Engineer: A leucine on a loop, with aromatic residues nearby, marks our site on the aklanonic acid methyl ester cyclase AcmA from Methylophilaceae.

The target is: MPTMENHKESVRKFYDAIWNNNEKSIIPELLSEDFVFRGSLGLVQRGHKGFAIYMDFVRSALANYRCEIVDMVAEGDKLYARMLYTGVHQGELFGYAPTHGKIKWDGVAVFTFENGKITELWVLGDVQNVIRQLSRYLD

The starting nanobody is: EVQLVESGGGLVQPGGSLTLSCAASGFTDDDTVIAWYRQAPGKKRELVAFIGEGGEEVYMDSVKGRFTISRDNAKNSVYLQMNSLRAEDTAVYYCAASVNFFQFDSWGQGTLVTVSS

Co-folded model of the target and the binder:
């Protein structure tokens, strides 16, 4: 089976199962034990436990948080995805108390694969846009 | 028990400059995001700028190009260089720290910046 098709399927499952359906039991299937997640501001989460804690934070801050793959390209051991993120601001985020407003922002996710598992995820999200949306909901 | 102490506030004329400092103590081993917030009289507190562990800088639109945030890890300090100050920059400026993803658990007492002729 083509490696590119396997990588795309893994990323679809990563977002659909783990993020969109909160199926943490899939984490060991998709992510390596030494998985490294680098977020937009350089903060790093390590391993399955570190990533699960990050997931719990995001879902506590954003109700109905969803990750939508807009487009993706796979080559070699890499996959690049354009992402659209949506959610409802229900918990503290960037120092803003819950506004209960809907937010939507774009980002890029870069996945690195080794031995059929994701070993790295590098995300660059449009944090400036998020902050603008949060500040506009404040009276 | 992170503690943050701001300094450098004062009275300055429009068009002037000021440097705010945030000295941090009590950090453990984890990555920390440091931010500056401000609150003008009768207004809600708003983000001014923050700096990530990897050096990424984020600014509110109204200060972009005028303010610069920087970090000196050896001194556990973060600075806000404020240039081309305007009357609307008058506020109490707060330093804040997060050891969790962008939840700011620790706040300083604030330092007052007044921009007035």
């Amino acid at each position: 089976m083509p490696t590119m098709e396997n990588h795309k399927e893994s990323v679809r499952k990563f977002y659909d199962a783990i993020w969109n359906n909160n199926e943490k039991s899939i984490i060991p299937e998709l992510l390596s034990e030494d998985f490294v997640f680098r977020g937009s501001l350089g903060l790093v989460q390590r391993g399955h436990k570190g990533f699960a804690i990050y997931m719990d934070f995001v879902r506590s801050a954003l109700a109905n948080y969803r990750c939508e793959i807009v487009d993706m390209v796979a080559e070699g051991d890499k996959l690049y995805a354009r992402m659209l993120y949506t959610g409802v601001h229900q918990g503290e985020l960037f120092g803003y108390a819950p506004t209960h407003g809907k937010i939507k922002w774009d980002g890029v996710a870069v996945f690195t694969f080794e031995n059929g598992k994701i070993t790295e995820l590098w995300v660059l999200g449009d944090v400036q846009n998020v902050i603008r949306q949060l500040s506009r909901y404040l009276d | 028990e992170v503690q943050l102490v701001e300094s450098g506030g004062g009275l300055v004329q429009p068009g002037g400059s000021l440097t705010l400092s945030c000295a941090a103590s009590g950090f453990t081993d984890d990555d920390t995001v440091i931010a500056w917030y401000r609150q003008a009289p009768g207004k809600k507190r708003e983000l001014v700028a923050f700096i990530g562990e990897g050096g990424e800088e984020v600014y509110m639109d109204s200060v972009k190009g005028r303010f610069t945030i920087s970090r000196d890890n050896a001194k556990n300090s973060v600075y806000l260089q404020m240039n081309s100050l305007r009357a609307e920059d008058t506020a109490v400026y707060y330093c804040a720290a997060s050891v969790n993803f962008f939840q700011f658990d620790s706040w300083g007492q604030g330092t007052l910046v007044t921009v007035s002729s």

How do they meet?

Analyst: Structures and outcomes here are computed rather than measured, with each effect reflecting how a predicted interface scores. Numbering runs sequentially along each chain. That leucine is the target's L41, which meets the binder's CDR2. CDR2 also reaches the target helix bearing V127, Q128 and I131, while CDR3 lies against target Y54, F57 and F94.

Engineer: What do Y59→S in CDR2 and F102→W in CDR3 do in the first round?

Analyst: The pair scores about level with the start and is not kept. Position 59 loses its backbone hydrogen bond to target Q128. The tryptophan still touches target L41 and F94 but lacks the backbone bond to F94. The mutations' separate effects are unknown.

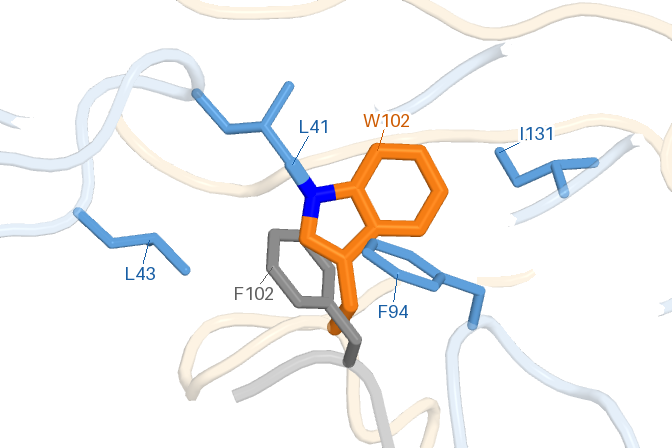
F102→W near target L41, L43, F94 and I131, with the old side chain gray, the new one orange and target residues blue. Only one of the repeated predictions is pictured each time, with dashes for its possible hydrogen bonds; the discussion ignores those that don't recur across predictions.

Engineer: And F50→L in CDR2?

Analyst: It scores above the start and becomes the best design so far. Leucine keeps the contacts with target L41 and F94 while giving up V127 and I131. A smaller hydrophobic side chain may fit more comfortably between the target's loops and helix.

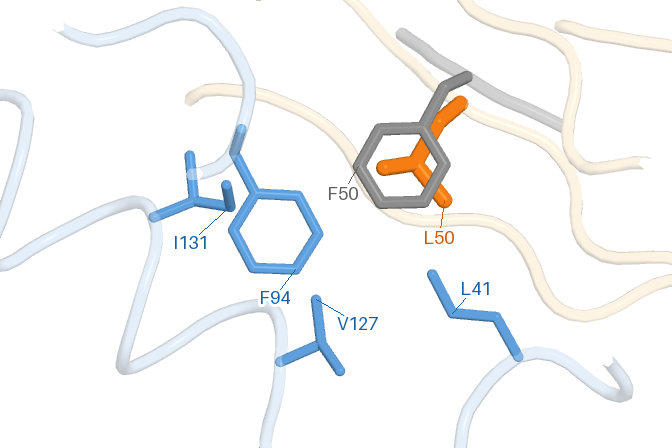
F50→L with target L41, F94, V127 and I131.

Engineer: What about adding V33→M in CDR1 and G54→N in CDR2?

Analyst: Together they score above the best design so far, and both carry forward. Glycine only grazes target L41, whereas asparagine rests against L41 and G42 and bonds to L41 backbone to backbone. Methionine keeps target L41 but loses L43. The new bond may steady the loop, though neither mutation can take sole credit.

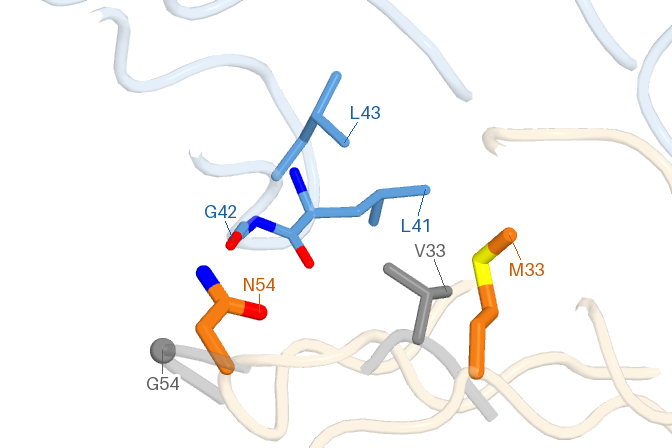
G54→N and V33→M beside target L41, G42 and L43.

Engineer: How does N54→I fare?

Analyst: Far below the best design so far, so asparagine stays. Isoleucine makes no lasting contact, losing both the bond to target L41 and the packing against L41 and G42. Its branching close to the backbone may disfavor the shape CDR2 needs here.

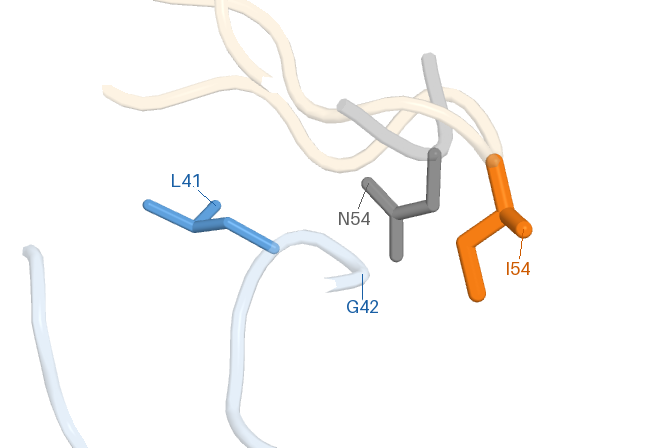
N54→I beside target L41 and G42.

Engineer: And F101→L in CDR3?

Analyst: That scores below the best design so far and is dropped. Phenylalanine spans target L43, Q45, I53, Y54 and F57, while leucine meets only L43 and F94. A broad ring probably covers this partly aromatic surface better.

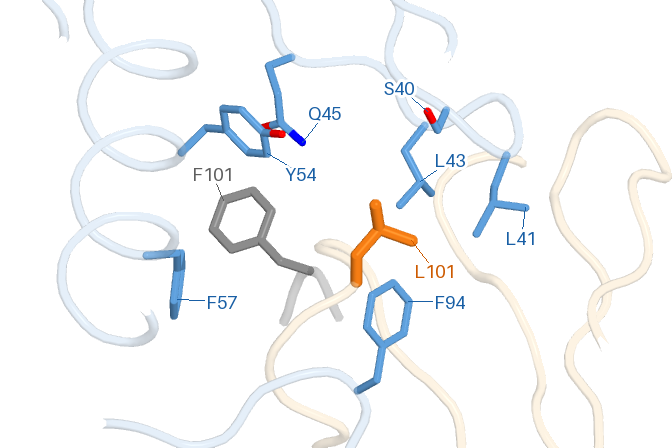
F101→L among target L41, L43, Q45, Y54, F57 and F94.

Engineer: What comes of V58→I in CDR2?

Analyst: It scores above the best design so far and is kept. Valine touches the target's polar Q128, whereas isoleucine reaches L41, V127 and I131. The extra carbon seems to bridge the hydrophobic surfaces of the loop and the helix.

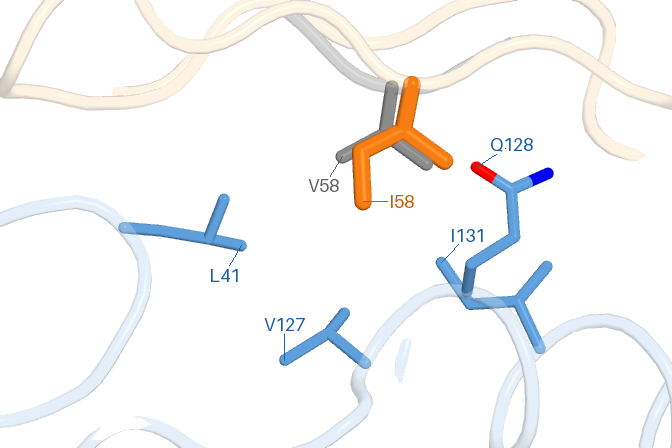
V58→I with target L41, V127, Q128 and I131.

Engineer: How about M33→Y with Y59→H?

Analyst: The pair lands far below the best design so far, and neither is kept. Beforehand, methionine touches target L41 and the backbone at 59 bonds to target Q128. Afterwards the binder cannot be placed reliably, so contacts cannot say which mutation is responsible.

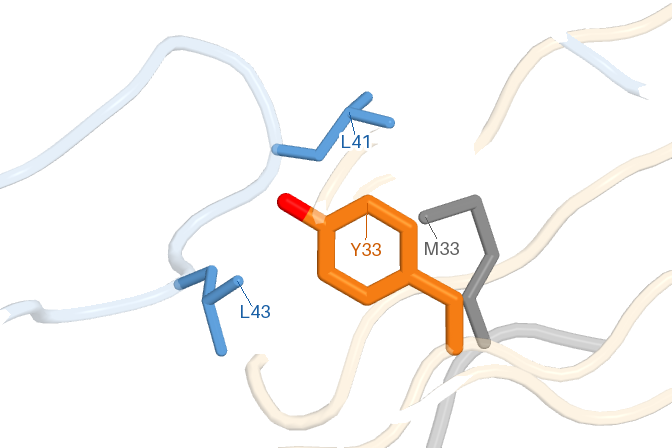
M33→Y near target L41 and L43.

Engineer: What does Q103→R do in CDR3?

Analyst: It scores about the same, so glutamine stays. Arginine still lies against target F57 and E92 but loses the hydrogen bond to the E92 backbone. A positive charge near that glutamate might offset the loss, or the bond may matter little.

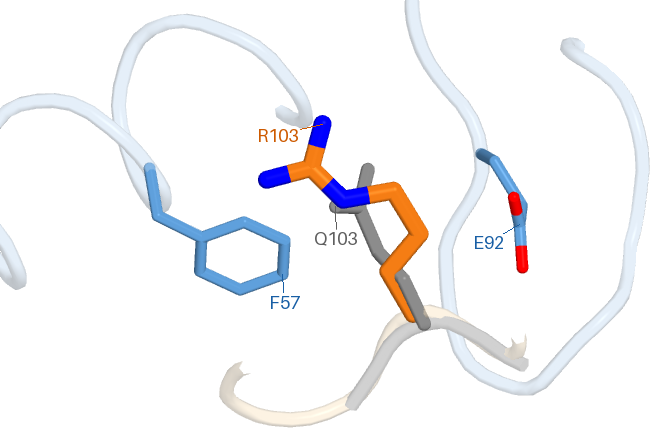
Q103→R beside target F57 and E92.

Engineer: And F101→H?

Analyst: Histidine scores below phenylalanine and is set aside. It sits against target L41, G42 and L43, leaving Q45, I53, Y54 and F57, and binder N54 loses its backbone bond to L41. A smaller, more polar ring appears less suited to that hydrophobic helix face.

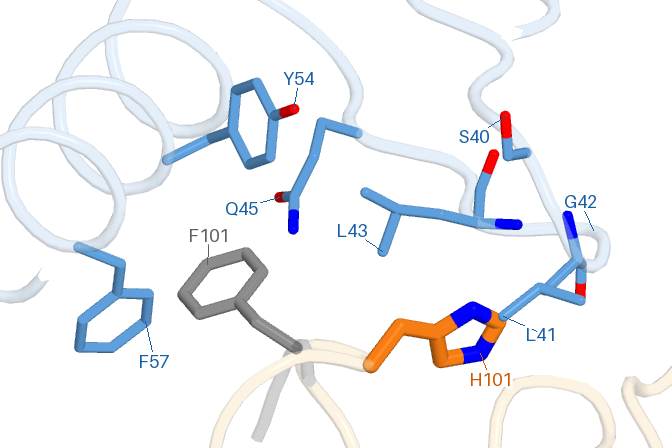
F101→H among target L41, G42, L43, Q45, Y54 and F57.

Engineer: What if L50→F restores the starting residue?

Analyst: This round scores far below the best design so far, and leucine remains. The ring adds target V127 and I131 to L41 and F94, but binder N54 loses its bond to L41 and its contact with target G42. The bulk may crowd binder I58 and shift CDR2, so touching more need not mean fitting better.

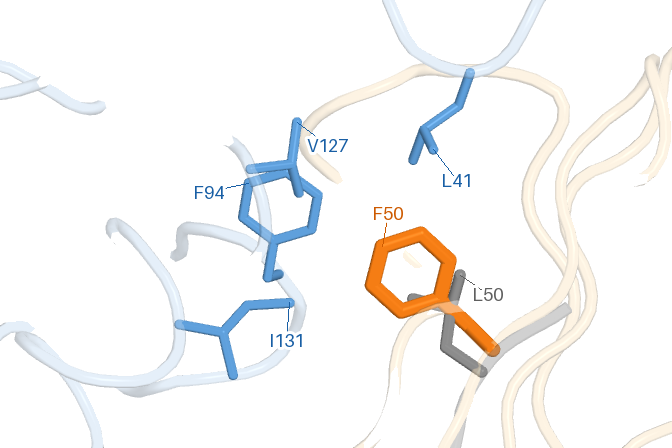
L50→F with target L41, F94, V127 and I131.

Engineer: How does S98→A in CDR3 compare?

Analyst: It comes out roughly even and is not adopted. Neither side chain has a persistent target contact, which may explain the indifference. Binder Q103 loses its bond to target E92, again without evident cost.

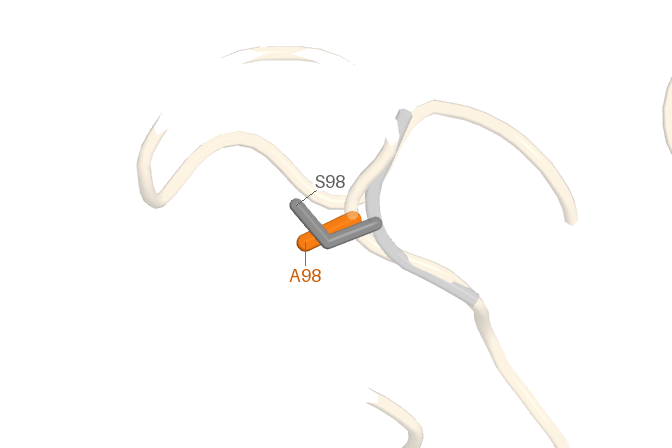
S98→A, with no target residue close enough to draw.

Engineer: And N100→F in the same loop?

Analyst: The score is essentially unchanged, so asparagine stays. It has no stable contact, while phenylalanine reaches target I53 and F57. The contacts do not explain why that added packing brings no gain.

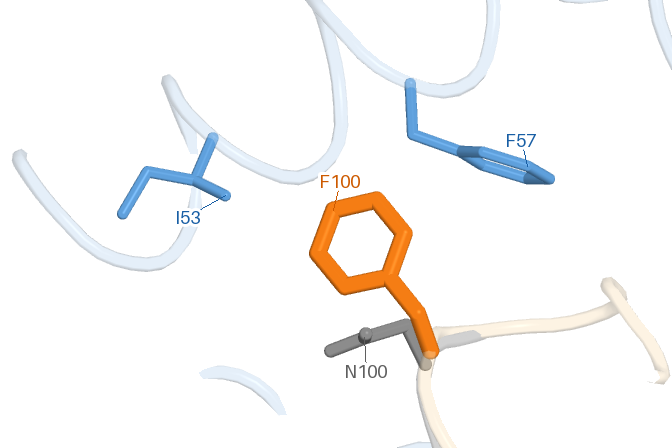
N100→F beside target I53 and F57.

Engineer: What happens with F102→S?

Analyst: It falls far below the best design so far and is discarded. Serine keeps the packing and backbone bond with target F94 but loses the ring's contacts with L41, L43 and F57. Hydrophobic bulk linking those residues is probably what this position supplies.

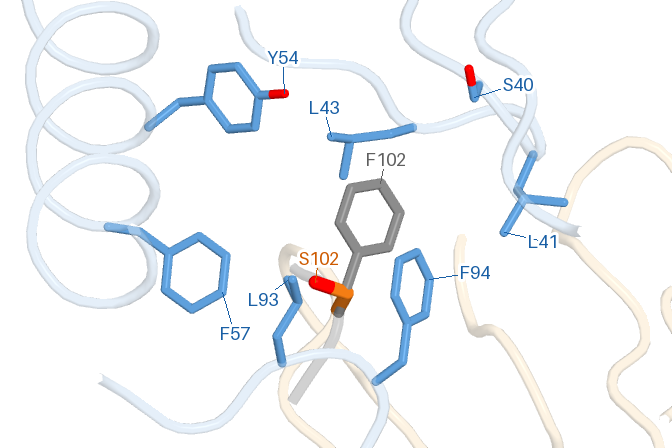
F102→S among target L41, L43, Y54, F57 and F94.

Engineer: And Q103→D?

Analyst: Aspartate scores far below glutamine, which stays. It still touches target F57, but loses the bond to target E92 and brings a negative charge close to it. Since arginine loses that bond harmlessly, repulsion is the likelier cause.

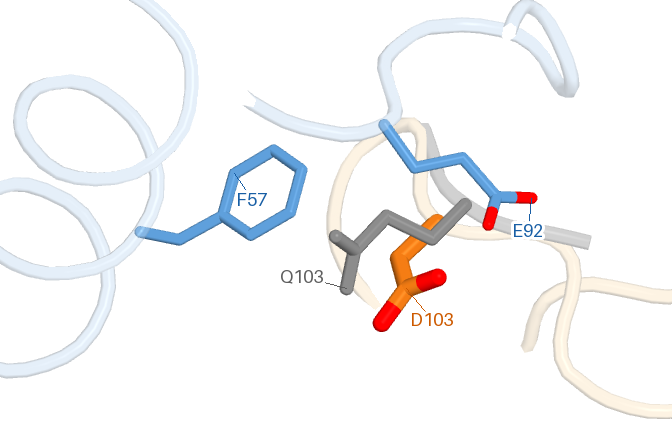
Q103→D beside target F57 and E92.

Engineer: What about Y59→D in CDR2?

Analyst: The result is far below the best design so far, so tyrosine remains. The backbone bond to target Q128 survives, but binder E53 and N54 both lose their backbone bonds to target L41. Serine is tolerated here in the first round's pair, so the new charge, more than the missing ring, may be unsettling CDR2.

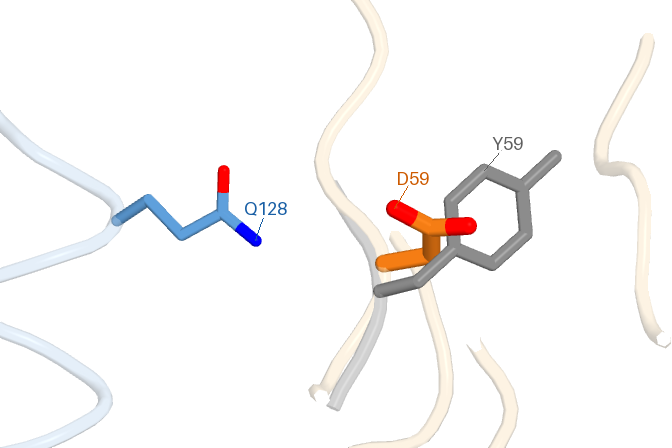
Y59→D beside target Q128.

Engineer: How do F101→W and Q103→D do together?

Analyst: They score far below the best design so far and are dropped. Of phenylalanine's target contacts, tryptophan retains only Y54, while aspartate keeps target F57 and loses E92. The larger ring may fit poorly, but Q103→D alone causes a large fall, so tryptophan's share is unclear.

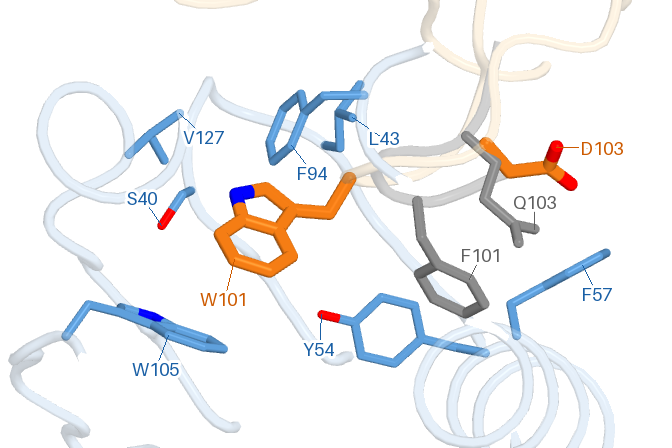
F101→W and Q103→D, with the old binder laid onto the new pose, near target L43, Y54, F57 and F94.

Engineer: And N54→T?

Analyst: Threonine scores below asparagine and is not kept. The backbone bond to target L41 goes, as does the packing against L41 and G42. Threonine is polar but branched like isoleucine, which suggests that shape matters here.

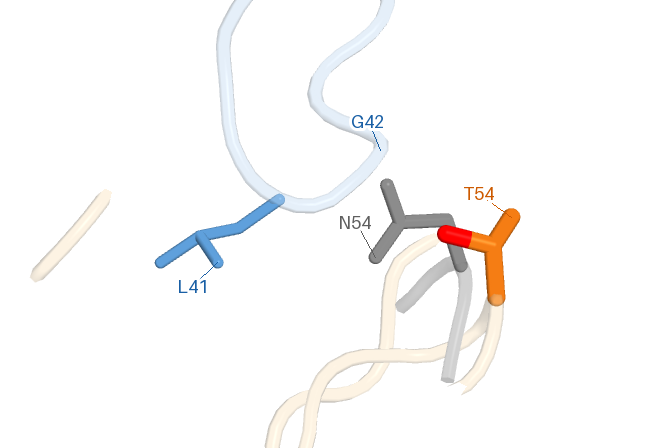
N54→T beside target L41 and G42.

Engineer: What about L50→F with I58→V?

Analyst: That combination scores far below the best design so far and is rejected. It replaces the leucine touching target L41 and F94 and the isoleucine touching target L41, V127 and I131. No dependable arrangement of the complex emerges, so the new contacts are unknown, though the direction agrees with the earlier rounds at both positions.

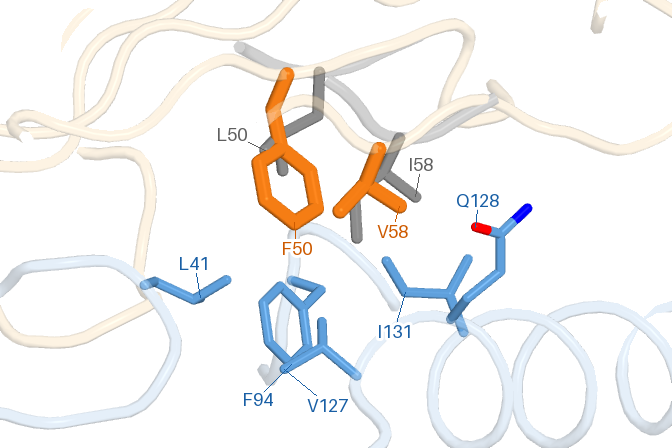
L50→F and I58→V with target L41, F94, V127, Q128 and I131.

Engineer: Which design is best overall?

Analyst: The one carrying V33→M, F50→L, G54→N and V58→I. It scores far above the start, and its interface is predicted with confidence.

Its sequence is: EVQLVESGGGLVQPGGSLTLSCAASGFTDDDTMIAWYRQAPGKKRELVALIGENGEEIYMDSVKGRFTISRDNAKNSVYLQMNSLRAEDTAVYYCAASVNFFQFDSWGQGTLVTVSS

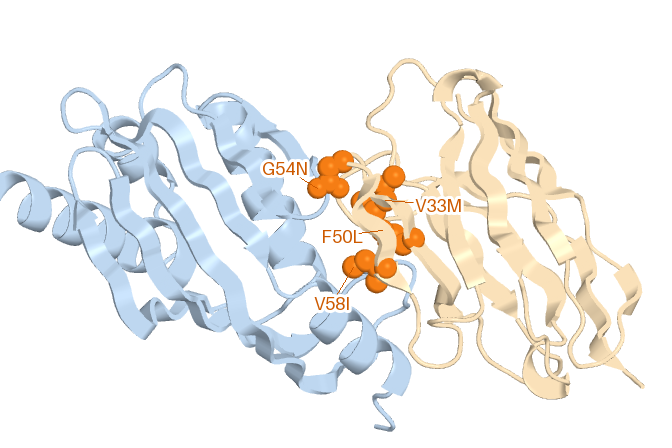
The whole final complex, with the target pale blue, the binder pale orange and side chains that differ from the start as orange spheres.

Engineer: So what does this target want from a binder?

Analyst: The predictions favor surrounding target L41 with medium-sized hydrophobic side chains: leucine at binder position 50, which also meets target F94, and isoleucine at 58, which reaches target V127 and I131. They favor asparagine at 54, whose backbone pairs with the L41 loop. Binder M33 touches L41 too, but its own contribution is never isolated.

In CDR3 they favor phenylalanine at 101 and 102, covering the target's L43 and F57 patch, and glutamine or arginine at 103 beside target E92. Framework Y37, L47 and D61 meet target F94, Y96 and R132 respectively, though no round tests them.

They argue against phenylalanine at 50, branching near the backbone at 54, smaller side chains at 101 or 102, and aspartate at 59 or 103.